Designing a nanobody against a Bacillota thioesterase

The starting design is a 119-residue nanobody (VHH) that sits across a strand and a helix of its target, a thioesterase from Bacillota. None of these binders has been made or tested, so structures and outcomes alike are computed.

Target sequence: MDFTIKPNSQGEISEVVVLDNTAIKMGSGKSPVYATPALVALMENAAILACESQLPEGYNTVGIAINVKHLAATPIGLTVTAKATLVEQDRKKLSFKIEAFDDAGKVGEATHDRFIIESAPFLAKAEAKKDLKK

Starting design: QVQLQESGGGLVQSGGSLRLSCAASRNIDNFYIFGWYRQAPGNQRELVASIRSGGSPGYVDSVKGRFTISRDIAENTVYLQMNSLNPEDTAVYYCKGFYRGSSGAQEYWGKGTQVTVSS

The two are predicted to dock like this:
């Protein structure tokens, strides 16, 4: 069963920069600024919001690629917003362009691919790897 | 269907306190992020506080030290404790949740609660 997501569907999400999502706390650097891994997670959240509400029950998406440029630092206390747009769908593969902004302007951009999956079988296949250690 | 409902708004004198509640119809552990937003007349809605599941709360500078976001899993409720209120805090306050359920992820907004701070 193929699912068609509306062309140019968009998602947007924001969070405040805090110690826990800084590079120094997440171990991706020594600076108390918004971590690149945190930006990646926020960008994925935006892409999820752009598409997953259009899927039938029992389905979600998984990220399979992301290419991110983290262009500027954001200090604790400011807000980062990610905005994702669906730019292509090839059957179950969804491709996004993502931009991120803080209070002062653009701080990042990415390309991101997600794959539509059926939740229970996907988890079961991953769990089956535990049987390989017998 | 997830529902979010705010309560606890009202009129308060400058320097006073209010506690806003956002009651969720589903387990709040299933939300990735909760946010409190506010919108004053003629302005855009702005994020003032956020909290990720399992994470520390975050506050924008204009409310830091005065506002506290917290979660009560047993009551399925997110709170915004607002202290040392001033007239610039006057706005409609909304809670927003980024929910992950069996039907995929979706965002939900409450209907808002008015906070008015008199001088």
């Amino acid at each position: 069963m193929d699912f068609t997501i509306k062309p140019n569907s968009q998602g947007e999400i924001s969070e405040v920069v805090v110690l826990d999502n800084t590079a120094i706390k997440m171990g991706s650097g020594k600076s108390p600024v918004y971590a690149t891994p945190a930006l990646v997670a926020l960008m994925e959240n935006a892409a999820i919001l752009a598409c997953e509400s259009q899927l039938p029950e029992g389905y979600n998406t998984v990220g399979i690629a992301i290419n991110v440029k983290h262009l500027a630092a954001t200090p604790i206390g400011l807000t980062v917003t990610a905005k994702a747009t669906l730019v292509e769908q090839d059957r179950k593969k969804l491709s996004f362009k993502i931009e991120a902004f803080d209070d002062a302007g653009k701080v990042g951009e990415a390309t991101h691919d997600r794959f539509i999956i059926e939740s229970a079988p996907f988890l079961a296949k991953a769990e089956a790897k535990k049987d390989l250690k017998k | 269907q997830v529902q979010l409902q705010e309560s606890g708004g009202g009129l308060v004198q400058s320097g006073g306190s209010l506690r806003l509640s956002c009651a969720a119809s589903r387990n709040i552990d299933n939300f990735y992020i909760f946010g409190w937003y506010r919108q004053a007349p003629g302005n855009q809605r702005e994020l003032v506080a956020s909290i990720r599941s399992g994470g520390s709360p975050g506050y924008v500078d204009s409310v830091k030290g005065r506002f506290t976001i917290s979660r009560d899993i047993a009551e399925n409720t997110v709170y915004l404790q607002m202290n040392s209120l001033n007239p610039e805090d006057t706005a409609v306050y909304y809670c927003k949740g980024f929910y992950r359920g069996s039907s995929g992820a979706q965002e939900y907004w409450g209907k808002g609660t008015q906070v008015t701070v008199s001088s």

Residues are numbered sequentially along each chain, not by an antibody scheme. On the strand, the binder's CDR1 residue I33 rests on target I13, and its framework residue L47 covers target S14, E15 and V16. From CDR2, S50 hydrogen-bonds to the backbone of target V16, while R52 forms a salt bridge with target E15 and a hydrogen bond with target N45. Binder S56 holds the target's loop residue D20 through backbone and side-chain hydrogen bonds.

CDR3 covers the helix. Its F98 lies against target I13, N45, I48 and L49, its Q106 against target S53, and its E107 against target L49. The backbone of binder A105 hydrogen-bonds to target E52, and binder S102 bonds to E57 and G58 in the target loop beyond. This design is the first incumbent, the best so far, and each variant is built on the current incumbent and compared with it.

1. Q: Is I33→L + F98→T predicted to improve binding, or to be a liability? A: It is a large predicted liability, and the incumbent stays. The variant has no reliable placement on the target. In the incumbent, both binder residues touch target I13, and F98 also reaches the helix. Threonine is probably too small and polar to span that surface, but its effect cannot be separated from that of the leucine.

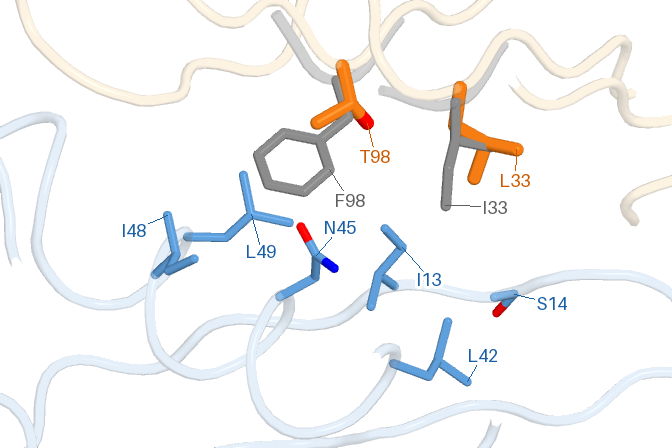
I33→L + F98→T near target I13, N45, I48 and L49, with old side chains gray, new ones orange and target residues blue. Throughout, dashed lines are the polar contacts of just the one model drawn; only those that persist from model to model count as bonds in the text.

2. Q: For R52→L + S103→G, in which direction does modelled binding move? A: Steeply downward, so neither substitution is kept. No dependable bound structure emerges. Leucine cannot reproduce the arginine's salt bridge to target E15 or its hydrogen bond to target N45. S103 in CDR3 only grazes target E52, L55, E57 and Y59, which makes the lost arginine the likelier cause, although glycine could also loosen the loop.

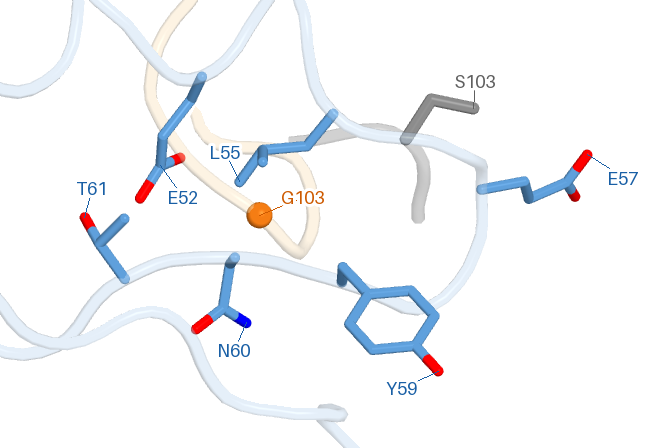
S103→G, with the variant laid onto the earlier design's pose, near target E52, L55, E57 and Y59.

3. Q: Does R52→L + S102→D weaken predicted binding? A: Yes, greatly, and the incumbent stands. Again the binder's position is uncertain. Besides removing the arginine, this variant replaces a CDR3 serine that hydrogen-bonds to target E57 and pairs backbone to backbone with target G58. Aspartate would put a negative charge beside that glutamate, so either substitution could be responsible.

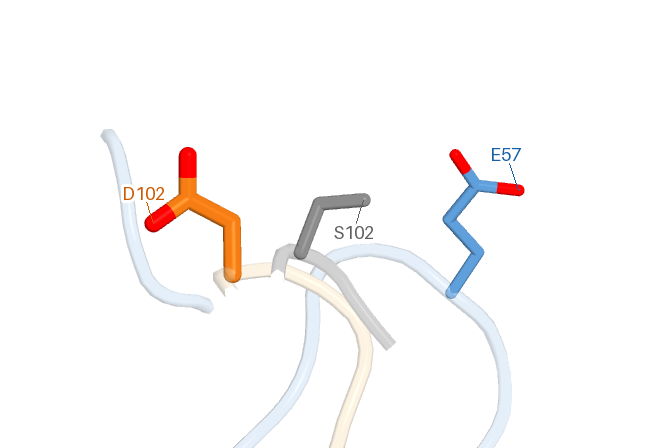
S102→D, with the variant laid onto the earlier design's pose, beside target E57.

4. Q: Relative to the incumbent, would E107→Q be expected to raise or lower binding? A: Raise it, most likely, and this variant becomes the incumbent. The CDR3 glutamine still lies against target L49 and adds a hydrogen bond to the backbone of target E12, though binder A105 loses its bond to target E52. An amide keeps roughly the shape of glutamate but can donate a hydrogen bond. Shedding a negative charge may also help on this acidic surface.

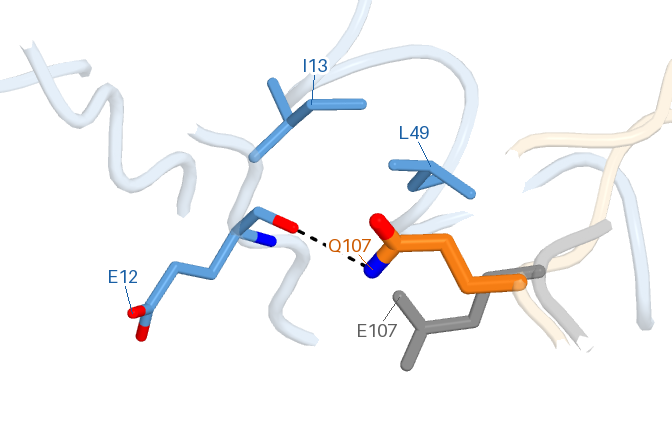
E107→Q with target E12, I13 and L49.

5. Q: Good or bad for predicted binding: S56→Q? A: Very bad, so serine stays. Glutamine leans on target D20 but makes neither the backbone nor the side-chain hydrogen bond of the CDR2 serine. Nearby, binder R52 loses its bond to target N45. The longer side chain seems to disturb how this loop sits, even though it is polar.

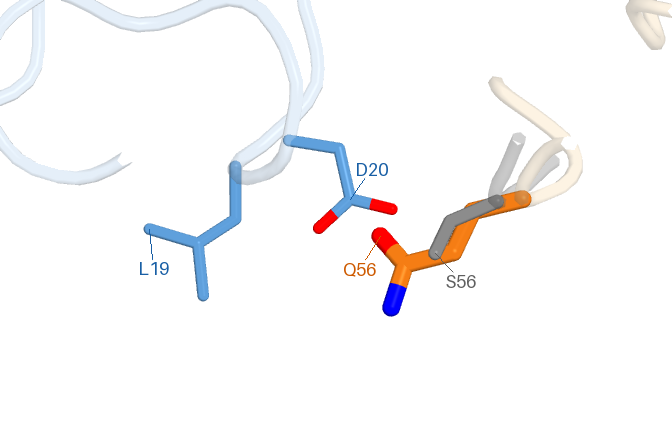
S56→Q beside target L19 and D20.

6. Q: Does S56→L improve modelled binding, or is it a liability? A: It is a liability and is dropped. Leucine keeps the backbone hydrogen bond to target D20 and rests against that residue, but it has no hydroxyl to offer. A nonpolar contact with a carboxylate is probably poor compensation for the serine's side-chain bond.

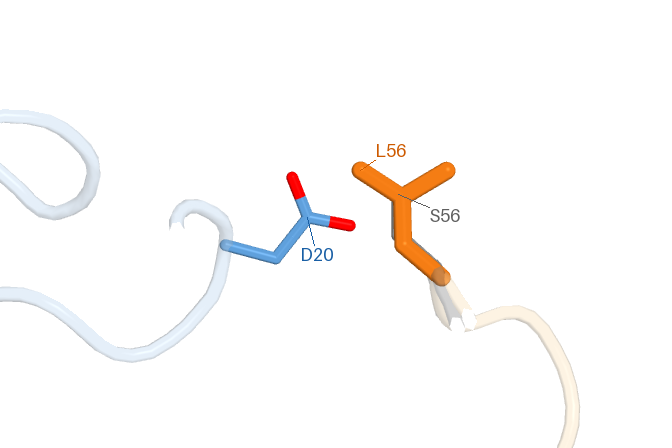
S56→L beside target D20.

7. Q: Which way does computed binding shift with G58→W? A: Sharply downward, leaving the incumbent in place. This binder glycine in CDR2 lightly brushes target V16 and V18, whereas the tryptophan variant finds no convincing fit. Valines are reasonable partners for a hydrophobic group, so the likely trouble is size: the gap may be too narrow for an indole ring.

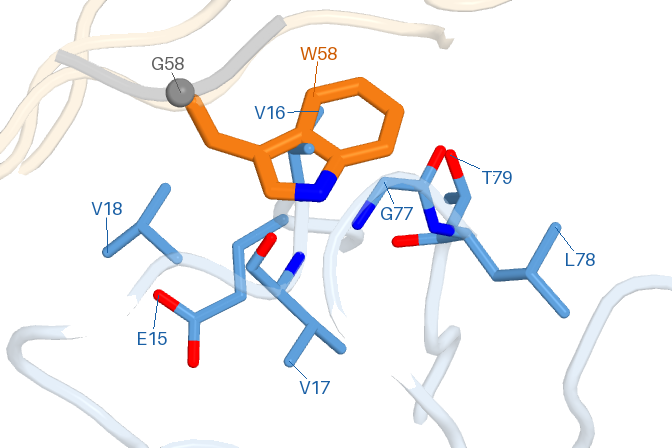
G58→W, with the variant laid onto the earlier design's pose, near target V16, V18, G77 and T79.

8. Q: Is S56→K predicted to weaken binding? A: Yes, and it is set aside. Lysine might seem a natural partner for target D20, yet it makes only glancing contact and forms no salt bridge, while the serine's hydrogen bonds disappear. Together with glutamine and leucine, this suggests that the site rewards a short, well-placed donor more than reach or opposite charge.

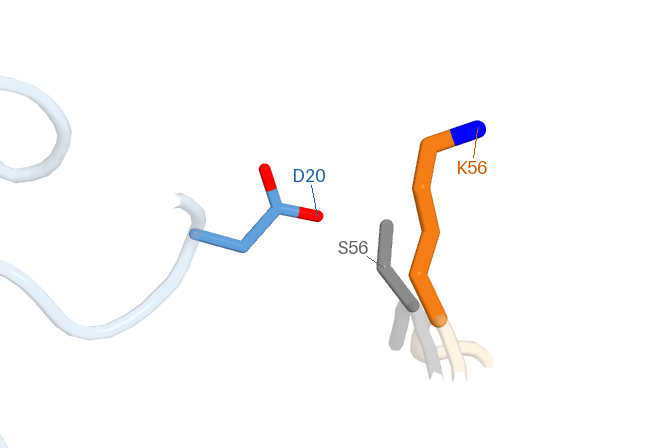
S56→K beside target D20.

9. Q: Would S50→G + S56→D + G58→Y + F98→W be expected to raise or lower binding? A: Lower it, most likely, so none is carried forward. The binder settles in a different orientation. Its positions 50 and 56 lose their hydrogen bonds to target V16 and D20. The new tyrosine bonds to target S53 and touches target Q54, while the tryptophan meets target L49 and S53, giving up I13, N45 and I48. Lost anchors and added bulk may together displace the binder, but no single substitution can be blamed.

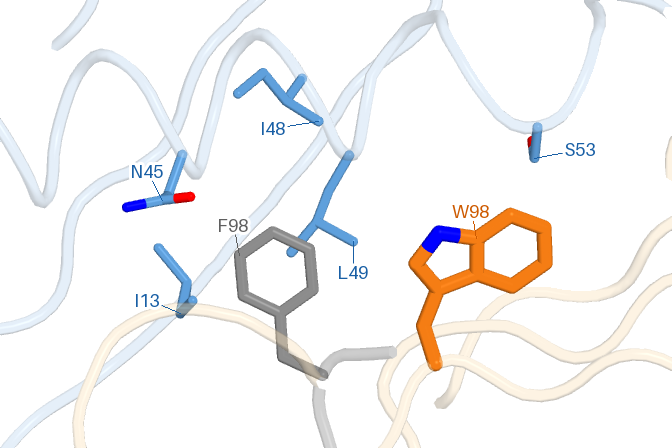
F98→W with target I13, N45, I48, L49 and S53.

10. Q: Good or bad for modelled binding: G104→K? A: Bad, and glycine remains. The CDR3 glycine hardly meets target E52. Lysine gains a contact with target S53, but binder I33 comes away from target I13. A gain at the edge may therefore be costing more useful hydrophobic packing elsewhere.

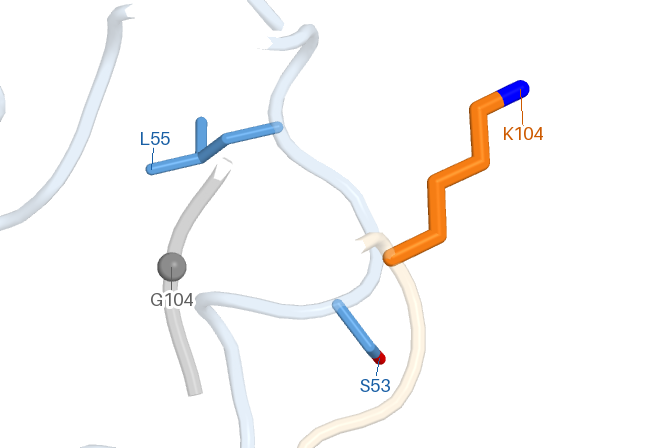
G104→K, with the old binder laid onto the new pose, near target S53 and L55.

11. Q: Does N30→G + R52→L + S103→G + Q106→G improve binding, or is it a liability? A: It is predicted to be a severe liability, and the incumbent holds. The variant cannot be placed with confidence. Binder N30 and S103 have no lasting target contact in the incumbent, but Q106 rests on target S53, and R52 links target E15 and N45. Every variant carrying R52→L so far fares very poorly, which points to the arginine without isolating it. The added glycines may also make the loops too flexible.

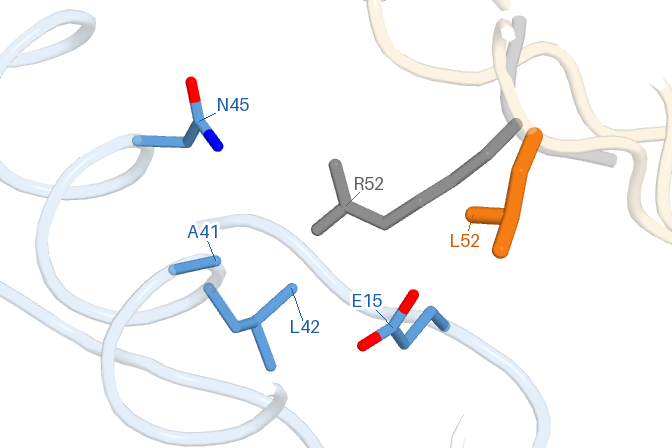
R52→L with target E15, A41, L42 and N45.

12. Q: For F98→L, what is the direction of any predicted change in binding? A: Far downward, so phenylalanine is retained. Leucine still touches target N45 and L49 but no longer reaches I13 or I48. Binder R52 loses its hydrogen bond to target N45, although binder A105 regains its bond to target E52. This lone substitution suggests that being hydrophobic is not enough here, and that a ring of the right size is needed to bridge strand and helix.

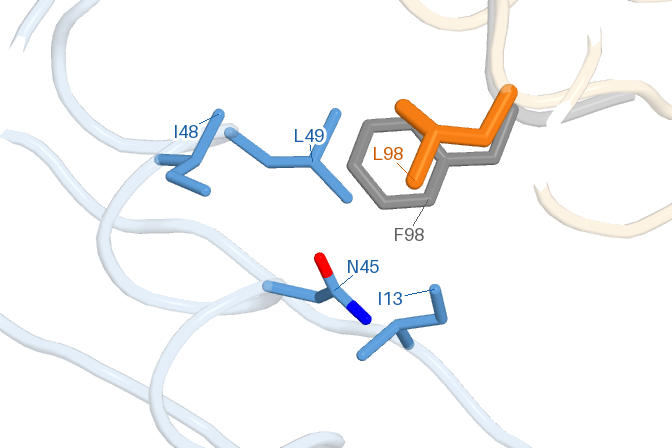
F98→L with target I13, N45, I48 and L49.

13. Q: Does A105→R weaken computed binding? A: Yes, by a wide margin, and it is discarded. The CDR3 alanine skims target I48, L49, E52 and S53, while the arginine variant yields no trustworthy complex. Arginine could in principle pair with target E52, but there is probably too little room so close to the helix.

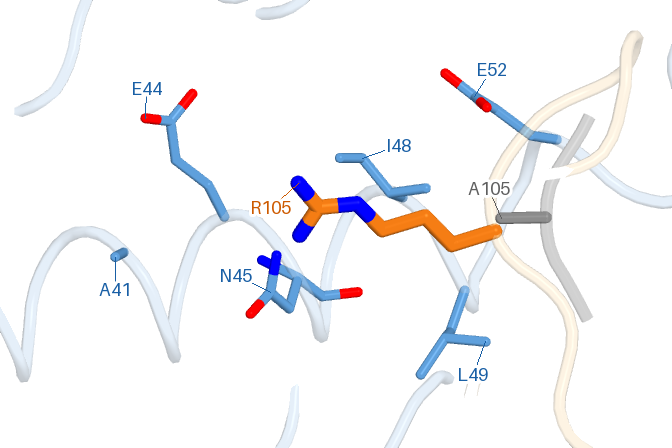
A105→R, with the variant laid onto the earlier design's pose, near target E44, N45, I48, L49 and E52.

14. Q: Relative to the incumbent, would D29→S + F34→H + S103→G + Q106→E be expected to raise or lower binding? A: Lower it a great deal, so the incumbent is unchanged. No reliable binding arrangement appears. Of the replaced binder residues, only Q106 steadily touches the target, at S53. Glutamate there might be repelled by target E52 and E57, and replacing F34 might unsettle the nanobody's own packing, but the contacts do not establish a cause.

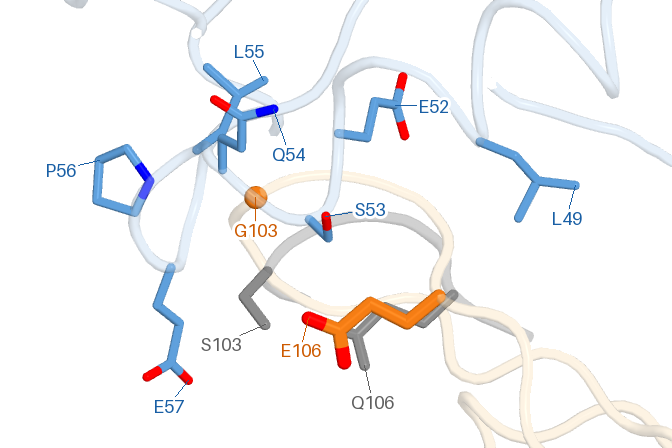
S103→G + Q106→E, with the variant laid onto the earlier design's pose, near target E52, S53, L55 and E57.

15. Q: Good or bad for predicted binding: Y32→F + I33→M + F98→Y + S103→Q? A: Good, and this becomes the incumbent. In CDR1, where Y32 only grazed target N45, phenylalanine lies against target I13 and N45, and methionine adds target E15 to the existing I13 contact. Binder Y98 still spans target I13 and L49, though it gives up N45 and I48. Position 103, previously without a steady partner, hydrogen-bonds to the backbone of target L55. Elsewhere, binder R100 gains packing with target I48, and binder A105 with I48 and L49, while Q107 loses its bond to target E12. Broader coverage of the hydrophobic patch plausibly explains the gain, but the credit belongs to the group.

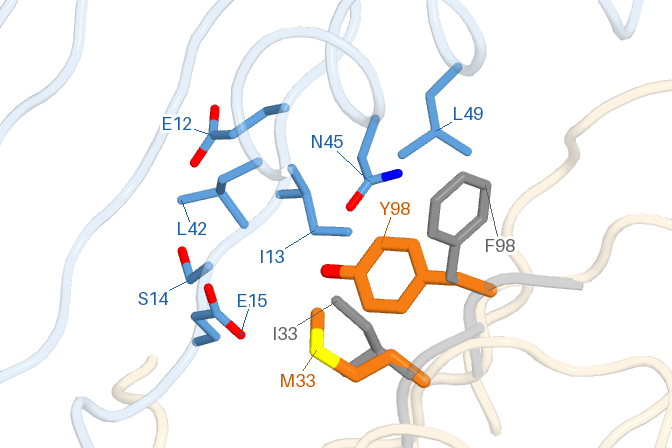
F98→Y + I33→M with target I13, E15, N45 and L49.

16. Q: Does G58→A + Y59→I improve modelled binding, or is it a liability? A: It improves modelled binding, and both CDR2 substitutions are kept. Alanine sits against target V16 and V18, which glycine only brushed. Isoleucine, like the tyrosine before it, scarcely meets target V16 and G77. In the adjoining framework, binder V60 now touches target V16, and binder D61 makes a backbone-to-backbone hydrogen bond with target G77. A methyl group seems to fill a gap too tight for tryptophan or tyrosine, though the isoleucine may also help seat this segment.

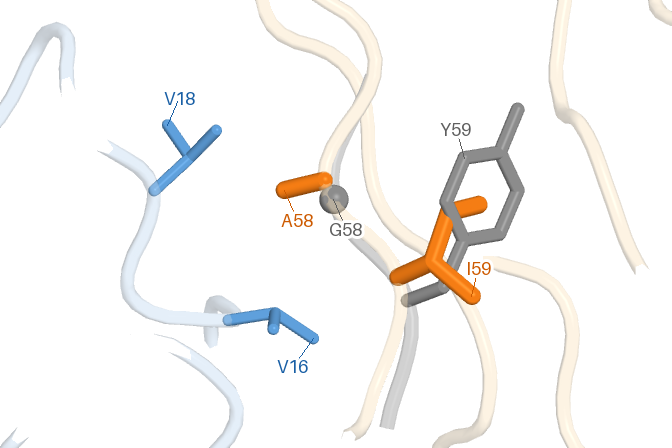
G58→A + Y59→I with target V16 and V18.

The best design overall carries Y32→F + I33→M + G58→A + Y59→I + F98→Y + S103→Q + E107→Q. It is predicted to bind far better than the start, and its interface is modelled with confidence.

Final design: QVQLQESGGGLVQSGGSLRLSCAASRNIDNFFMFGWYRQAPGNQRELVASIRSGGSPAIVDSVKGRFTISRDIAENTVYLQMNSLNPEDTAVYYCKGYYRGSQGAQQYWGKGTQVTVSS

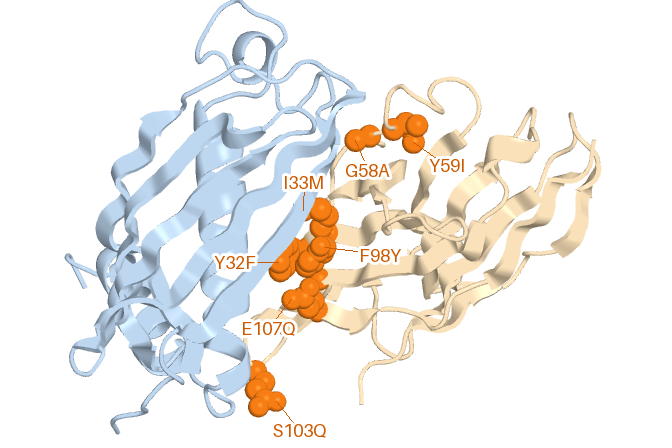
The whole final complex, with the target pale blue, the binder pale orange and the side chains that differ from the start as orange spheres.

The predictions favor a binder that covers the hydrophobic patch formed by target I13, I48 and L49. Phenylalanine or tyrosine at binder position 98 bridges it, supported in the best design by F32, M33 and a small A105. Along the target's S14 to V18 stretch, binder L47, A58 and V60 supply close nonpolar packing. At binder position 107, neutral glutamine is favored over glutamate.

Around that packing, the favored designs keep their polar anchors: binder R52 to target E15 and N45, S50 to the target's V16 backbone, a short S56 to target D20, and S102 to target E57 and G58. In the best design, binder Q106 still rests on target S53, and binder R100 forms a salt bridge with target E52, although it lies near the like charge of target R114.

The predictions disfavor long side chains at binder position 56, bulky rings at 58, leucine at 98, lysine at 104 and arginine at 105. Replacing R52 or adding acids at 102 and 106 also looks risky, though that evidence comes only from combined substitutions. On the whole, they favor modest changes in size that tighten packing while leaving the polar anchors in place.